Interviewer: What is the target, and where is the site?

Designer: It is a DJ-1/PfpI domain-containing protein from Sphaerotilaceae. The site combines loops early in the chain with a helical region near its end. All structures and binding effects here are computed predictions, not measurements.

Interviewer: The target sequence is: MNTPTRTVHLYLFEGFADWEAAYAVAGINTPEFQKTPGDWQVKTVAAAGANLTRSMGGLSVMPDIRLSTLFPDDSELLILPGGAGWDKGEHMEAAKKAQEFLDAGKRVAAICGATAGLARLGVLDDRQHTSNALSYLKGVEEYAGSDRYVDEPVVSDRGLLTAGGMSALDFARAIFETLDIYEPDTLEAWYQLNKTGKSAYFAKMAQAAEGR

The starting binder, a nanobody numbered sequentially along its chain, is: QVQLQESGGGLVQPGGSLRLSCAASGFTFNTYYDSWVRQAPGEGREWVSYISILFGINYYADSVKGRFTIARDNVKNTLYLLMDSLKSDDTAVYYCARLVLVRVSPTGLKRKYVWGQGTQVTVSS

Computed backbone of the complex, before any changes:
Amino acid sequence: MNTPTRTVHLYLFEGFADWEAAYAVAGINTPEFQKTPGDWQVKTVAAAGANLTRSMGGLSVMPDIRLSTLFPDDSELLILPGGAGWDKGEHMEAAKKAQEFLDAGKRVAAICGATAGLARLGVLDDRQHTSNALSYLKGVEEYAGSDRYVDEPVVSDRGLLTAGGMSALDFARAIFETLDIYEPDTLEAWYQLNKTGKSAYFAKMAQAAEGR
Amino acid sequence: QVQLQESGGGLVQPGGSLRLSCAASGFTFNTYYDSWVRQAPGEGREWVSYISILFGINYYADSVKGRFTIARDNVKNTLYLLMDSLKSDDTAVYYCARLVLVRVSPTGLKRKYVWGQGTQVTVSS
């Protein structure tokens, strides 16, 4: 009997911040140390679908599907990376899709400017959350969530993960933990390896995988 | 069908050197995660070294650090352990191990370590 593929969706748009979701999508697509290798995949989604999308770093990416064809039941997580367009009020179709995910009991992870997009819809007002800074979100006229702002690298509340733009590694760790992709000791070693570069953490990852 | 075979063990005096080899057959050379593991009589396994060329990581257990070097020859599909300044405590059977993914269903994979048969290293005066 085939095990269903569990899919994480990454929203792409012109100028998306390459690095912010990179640790997360790489870790989801790299099965060797996961709890259940082969269960997970990443698909990319954009508002216009199959139009070439250029990242902030100049990478050219063809999205897998159109945002309008993505439904909560198709997905384990919607990831919203940052980019300048959020500050201009762009990407509101993606922010509304994220609200639809949360209303359906599904998960959303938003980093950097994407948190401003969620703020515009009031999504942050009744959830614990973080961003680049509280002052950044206060620049969004519709934002009324200041009492729930937590000054931490990553914050999770009722299916929503939020992070500041400089917290890409912590963002990925929180995603893996929420989705239960790695054993806890493997995830800690992965985090410390990527944070410090010390080879002993690679040995810990390899040892944790032995026999599993 | 996946096989690893060690060679290069033997009897050597303290302070001597050996080069162990691990030849892979029956599959494409795995560039991610290879290791050397040793087991002395009556002891548990000790992971002495790991290599991942993809990440540029070489790890050595404290007991061998500075004396052993792990290397891989991609052309020959062979993993090496270069052992210098050998001590009696290094006496053990040495195994190479490779992390591979094995297909267990049309969409499912399982992680597995494939082990060689081992090669004896004996350090005695």

What does editing the binder's Tyr50 to Lys, in CDR2, do to binding?

Designer: Predicted binding becomes weaker, so the start remains the baseline. Neither version has a reliable pose, so contacts cannot say why.

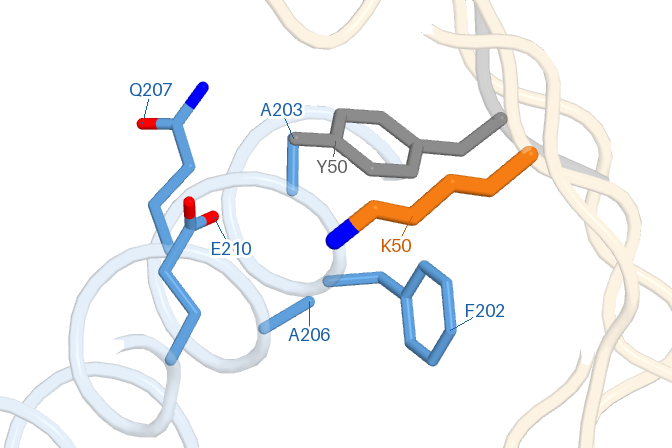
Tyr50 to Lys, with the old side chain gray, the new one orange, and target Phe202, Ala203, Ala206, Gln207 and Glu210 blue. Here and below, any dashes link polar atoms that lie close in one sampled model; only those that persist from model to model count as bonds in the text.

Interviewer: Would you expect Asn58 to His in CDR2, with Leu101 to Trp and Leu109 to Ser in CDR3, to loosen the binder's hold?

Designer: Yes, the modelled hold loosens, and the baseline stays. Placement is still uncertain, and no single edit can be blamed.

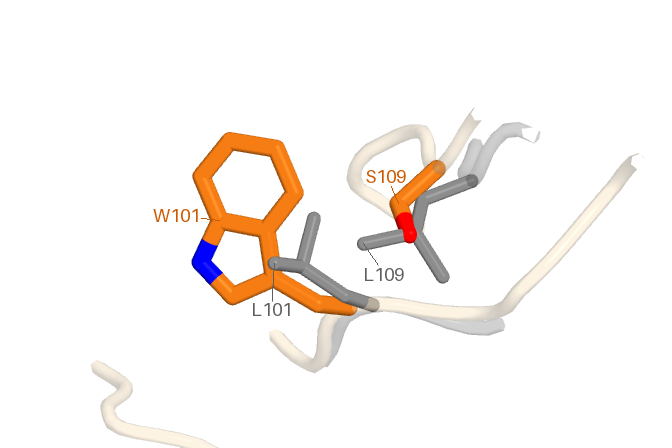
Leu101 to Trp and Leu109 to Ser, with the old binder laid onto the new pose.

Interviewer: Is binding lower or higher after Leu99 to Met, in CDR3?

Designer: Far higher, by prediction, and this becomes the baseline. The binder now takes a definite position, with Met99 against target Glu32. A flexible, unbranched side chain may fit where leucine's fork does not.

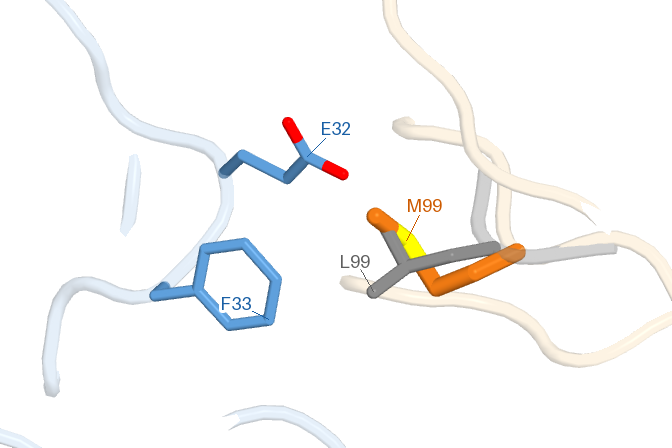
Leu99 to Met, with target Glu32 and Phe33.

Interviewer: Would Arg111 to Phe, in CDR3, help the binder engage?

Designer: No, it should greatly hinder engagement. Arg111 hydrogen-bonds to the backbone of target Glu32 and Gln34 and rests against Ala209. A phenyl ring cannot donate those bonds, which may be why the pose becomes uncertain.

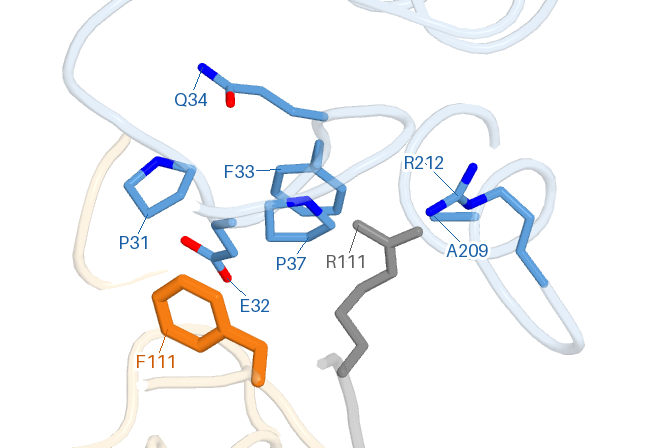
Arg111 to Phe laid onto the earlier pose, with target Glu32, Gln34 and Ala209.

Interviewer: Stronger or weaker for Thr31 to Ser in CDR1, with Ile57 to Leu and Asn58 to Thr in CDR2?

Designer: Much weaker in the prediction, with no dependable placement. In the baseline, Thr31 meets target Glu32, Ile57 lies against Leu193, Ser199 and Phe202, and Asn58 grazes Ser199. Even conservative edits may spoil a close fit, though their effects cannot be separated here.

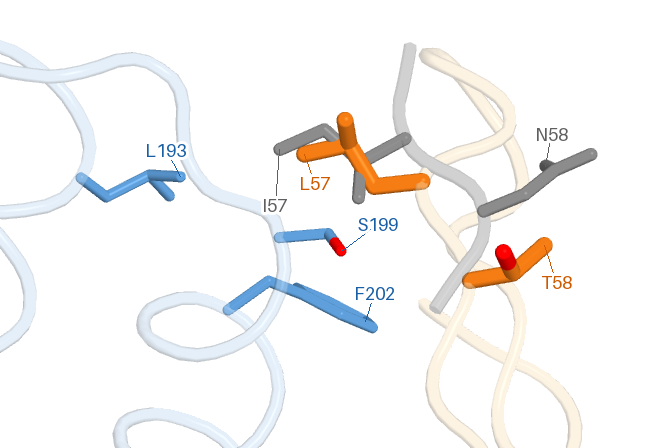
Ile57 to Leu and Asn58 to Thr, with target Leu193, Ser199 and Phe202.

Interviewer: What consequence does Arg111 to Trp have?

Designer: Computed binding becomes far weaker, and the pose is unresolved. Tryptophan has a hydrogen-bond donor, but its rigid bulk probably cannot reach the target backbone as arginine does.

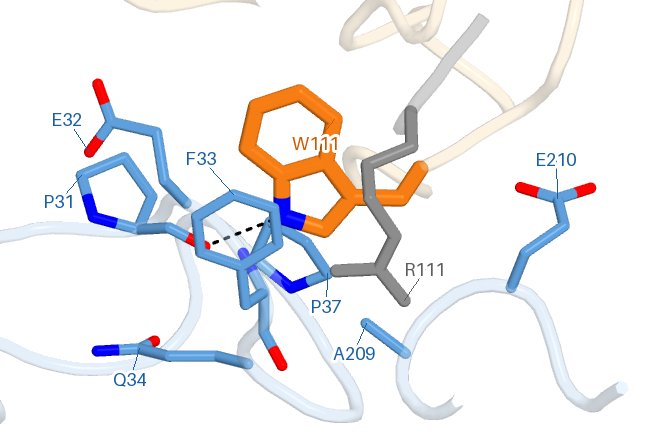
Arg111 to Trp, with target Glu32, Phe33 and Gln34.

Interviewer: Would Thr31 to Ser, Gly108 to Asn and Arg111 to Tyr together loosen the hold?

Designer: Yes, it is predicted to loosen sharply, leaving no clear pose. Gly108, in CDR3, has no consistent target contact to lose. Removing Arg111 is the likely problem, given the aromatic edits there, but this step does not isolate it.

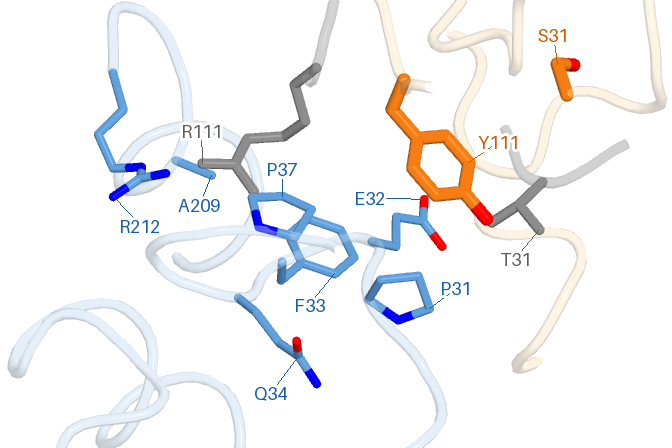
Arg111 to Tyr and Thr31 to Ser laid onto the earlier pose, with target Glu32, Phe33 and Gln34.

Interviewer: Is binding lower or higher after Thr107 to Asn, in CDR3?

Designer: Neither; the prediction is essentially the same, so Thr107 stays. Threonine brushes target Thr3, Gly38 and Asp39, and asparagine also skims Pro4, Thr5 and Pro37. Such glancing contacts seem to add little.

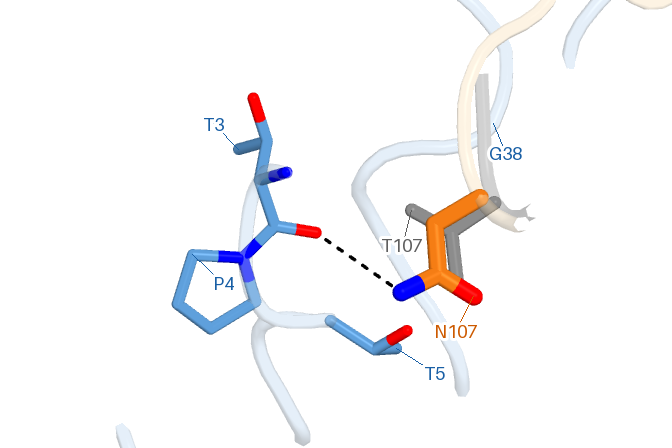
Thr107 to Asn, with target Thr3, Pro4, Thr5 and Gly38.

Interviewer: Would you expect Tyr33 to Arg, in CDR1, to help engagement?

Designer: No, it should hinder it severely. The binder's Tyr33 sits against target Phe33, Phe202 and Ala206, whereas the variant has no settled pose. That nonpolar patch probably suits a ring better than a charge.

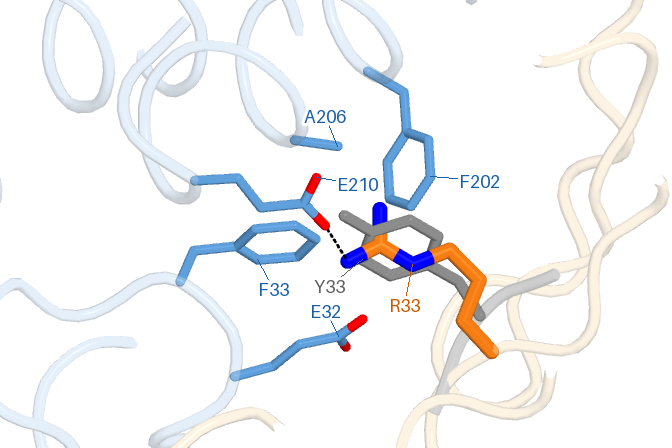
Tyr33 to Arg, with target Phe33, Phe202 and Ala206.

Interviewer: Pick the word for Leu54 to Ile, in CDR2: stronger or weaker?

Designer: Neither; modelled binding is about equal, and Leu54 stays. Packing against target Thr30 gives way to a faint touch on Glu32, apparently an even trade.

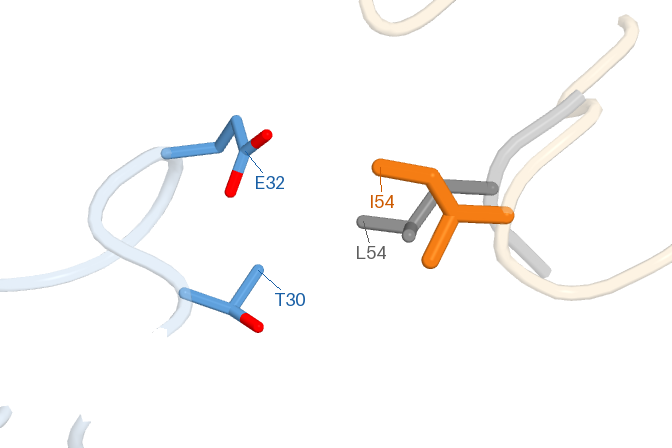
Leu54 to Ile, with target Thr30 and Glu32.

Interviewer: What does Tyr33 to His do to binding?

Designer: Predicted binding becomes stronger, and His33 joins the baseline. It keeps a ring against target Phe33 and Phe202 and adds a hydrogen bond to Glu32. That bond may outweigh losing its own contact with Ala206 and binder Leu101's with Glu32.

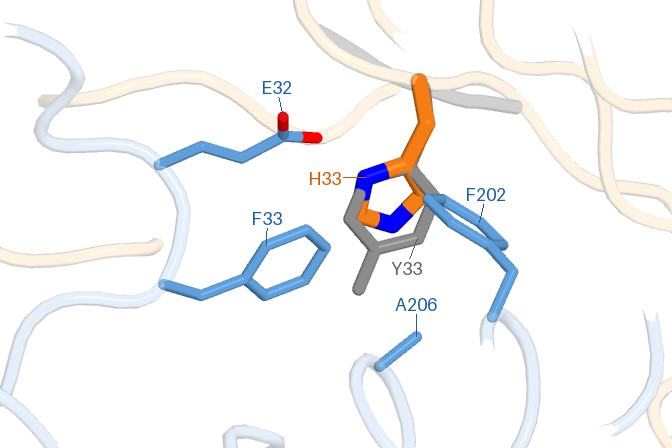
Tyr33 to His, with target Glu32, Phe33, Phe202 and Ala206.

Interviewer: Would Asn58 to Asp loosen the hold?

Designer: No, the computed hold is about unchanged, so Asn58 remains. A slight touch on target Ser199 becomes a backbone hydrogen bond, with no evident benefit.

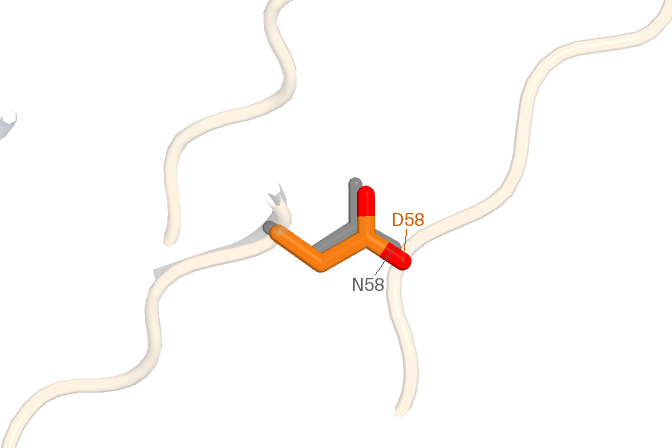
Asn58 to Asp, with no target residue near enough to draw.

Interviewer: Is binding lower or higher after Leu101 to Thr?

Designer: Far lower, as modelled, and the placement becomes unreliable. Leu101 lies against target Pro31 and Pro37. Threonine is probably too short and polar to cover those nonpolar rings.

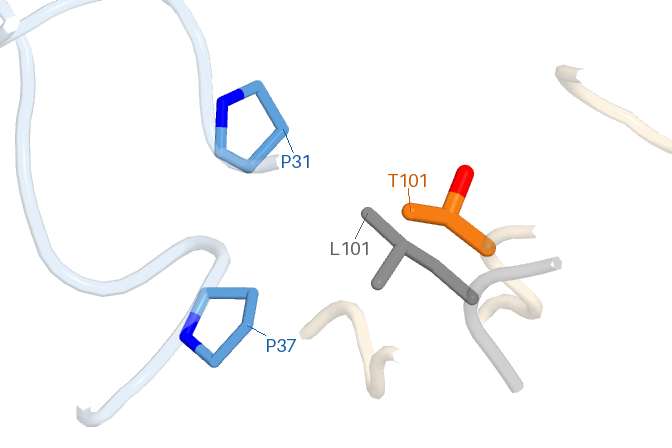
Leu101 to Thr, with target Pro31 and Pro37.

Interviewer: Would Tyr32 to Arg, in CDR1, help the binder engage?

Designer: No, it should hinder engagement. Both side chains contact target Glu32, and arginine adds a salt bridge. Elsewhere, binder Pro106 gains target Asn2, while binder Leu101 loses Pro37. The charge pair apparently does not repay the altered packing.

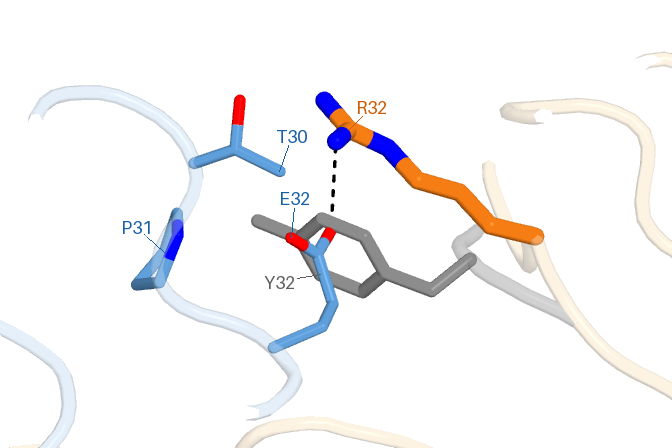
Tyr32 to Arg, with target Thr30, Pro31 and Glu32.

Interviewer: Stronger or weaker for Tyr32 to Ile?

Designer: Much weaker, by prediction. Isoleucine keeps target Glu32 and adds Phe33. However, binder His33, while gaining Ala206, loses its bond to Glu32 and its contact with Phe33, and binder Met99 leaves Glu32. The cost seems to come through these neighbours.

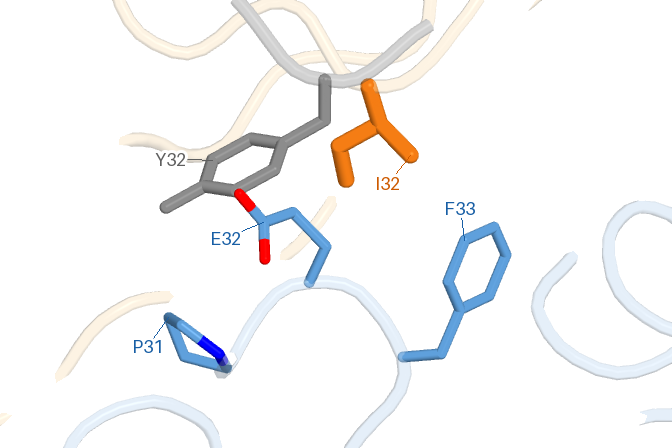
Tyr32 to Ile, with target Pro31, Glu32 and Phe33.

Interviewer: What follows from combining Tyr32 to Ile and His33 to Tyr with Tyr113 to Ile, in CDR3?

Designer: Predicted binding becomes stronger, and all three enter the baseline. Ile32 meets target Glu32 and Phe33. Tyr33 covers Phe33, Phe202 and Ala206, hydrogen-bonding to Glu210 where histidine bonds to Glu32. Ile113 rests against Glu210, whereas Tyr113 only grazes it and Ala206.

The binder's framework Trp47 also gains a hydrogen bond to Glu210 and contact with target Arg212, and its Tyr50 bonds to Arg212. Binder Met99 loses Glu32, and Arg111 loses Ala209. Since Ile32 and Tyr33 each fare worse in earlier comparisons, the edits may depend on one another, but Ile113 is never tested alone.

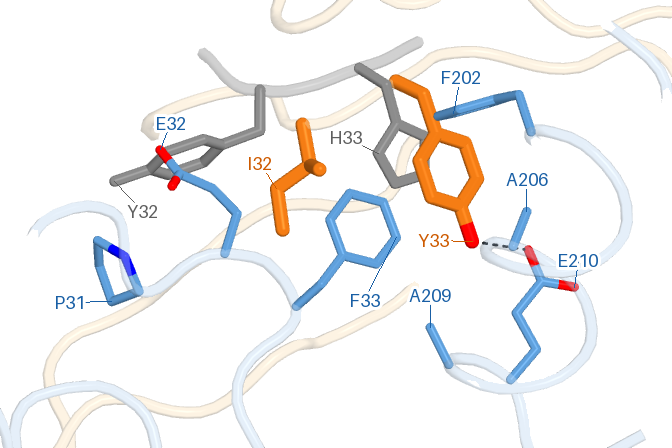
His33 to Tyr and Tyr32 to Ile, with target Glu32, Phe33, Phe202, Ala206 and Glu210.

Interviewer: Would you expect Leu101 to Lys to loosen the hold?

Designer: Yes, the modelled hold loosens, so leucine stays. Leu101 now touches target Pro31, Glu32 and Pro37; lysine forms a salt bridge with Glu32 but gives up both prolines. Binder Trp47 also loses its bond to Glu210, and Leu109 its contact with Gly38. Nonpolar coverage appears to matter more here than charge.

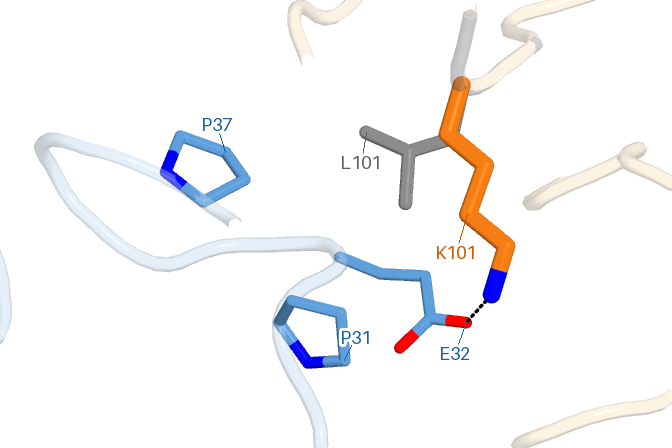
Leu101 to Lys, with target Pro31, Glu32 and Pro37.

Interviewer: Which design ranks best overall?

Designer: The one carrying Tyr32 to Ile, Leu99 to Met and Tyr113 to Ile, with tyrosine back at position 33. It has a confidently modelled interface and far better predicted binding than the start.

Its sequence is: QVQLQESGGGLVQPGGSLRLSCAASGFTFNTIYDSWVRQAPGEGREWVSYISILFGINYYADSVKGRFTIARDNVKNTLYLLMDSLKSDDTAVYYCARMVLVRVSPTGLKRKIVWGQGTQVTVSS

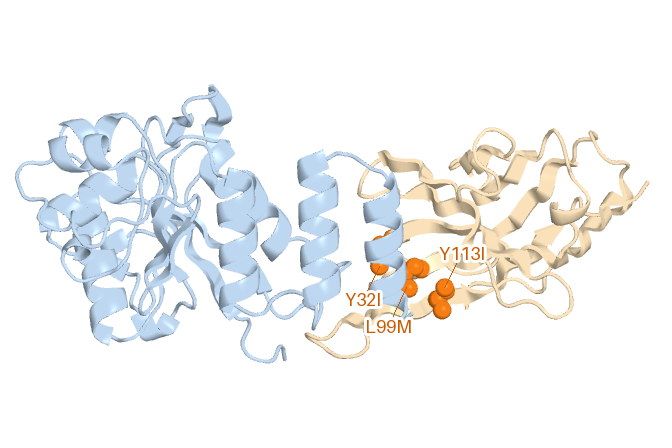
The final complex, target pale blue and binder pale orange, with side chains that differ from the start as orange spheres.

Interviewer: What does this target want from a binder?

Designer: In CDR3, the predictions favor methionine over leucine at 99, arginine at 111 to bond to the backbone of target Glu32 and Gln34, and leucine at 101 to cover Pro31 and Pro37. At binder position 33, they favor a hydrogen-bonding ring against target Phe33 and Phe202: histidine alongside Tyr32 or, better, tyrosine with Ile32 and Ile113.

In the best model, the binder's Tyr50, Phe55, Ile57 and Tyr59 lay aromatic and aliphatic surfaces on the helices around target Phe202, while its Trp47 and Tyr50 bond to Glu210 and Arg212, respectively. Most of these positions are not tested singly.

The predictions disfavor aromatics at binder position 111, arginine at 32 or 33, lysine at 50, isoleucine at 32 on its own, and polar or charged replacements at 101. A new salt bridge to target Glu32 does not appear worth the packing it displaces.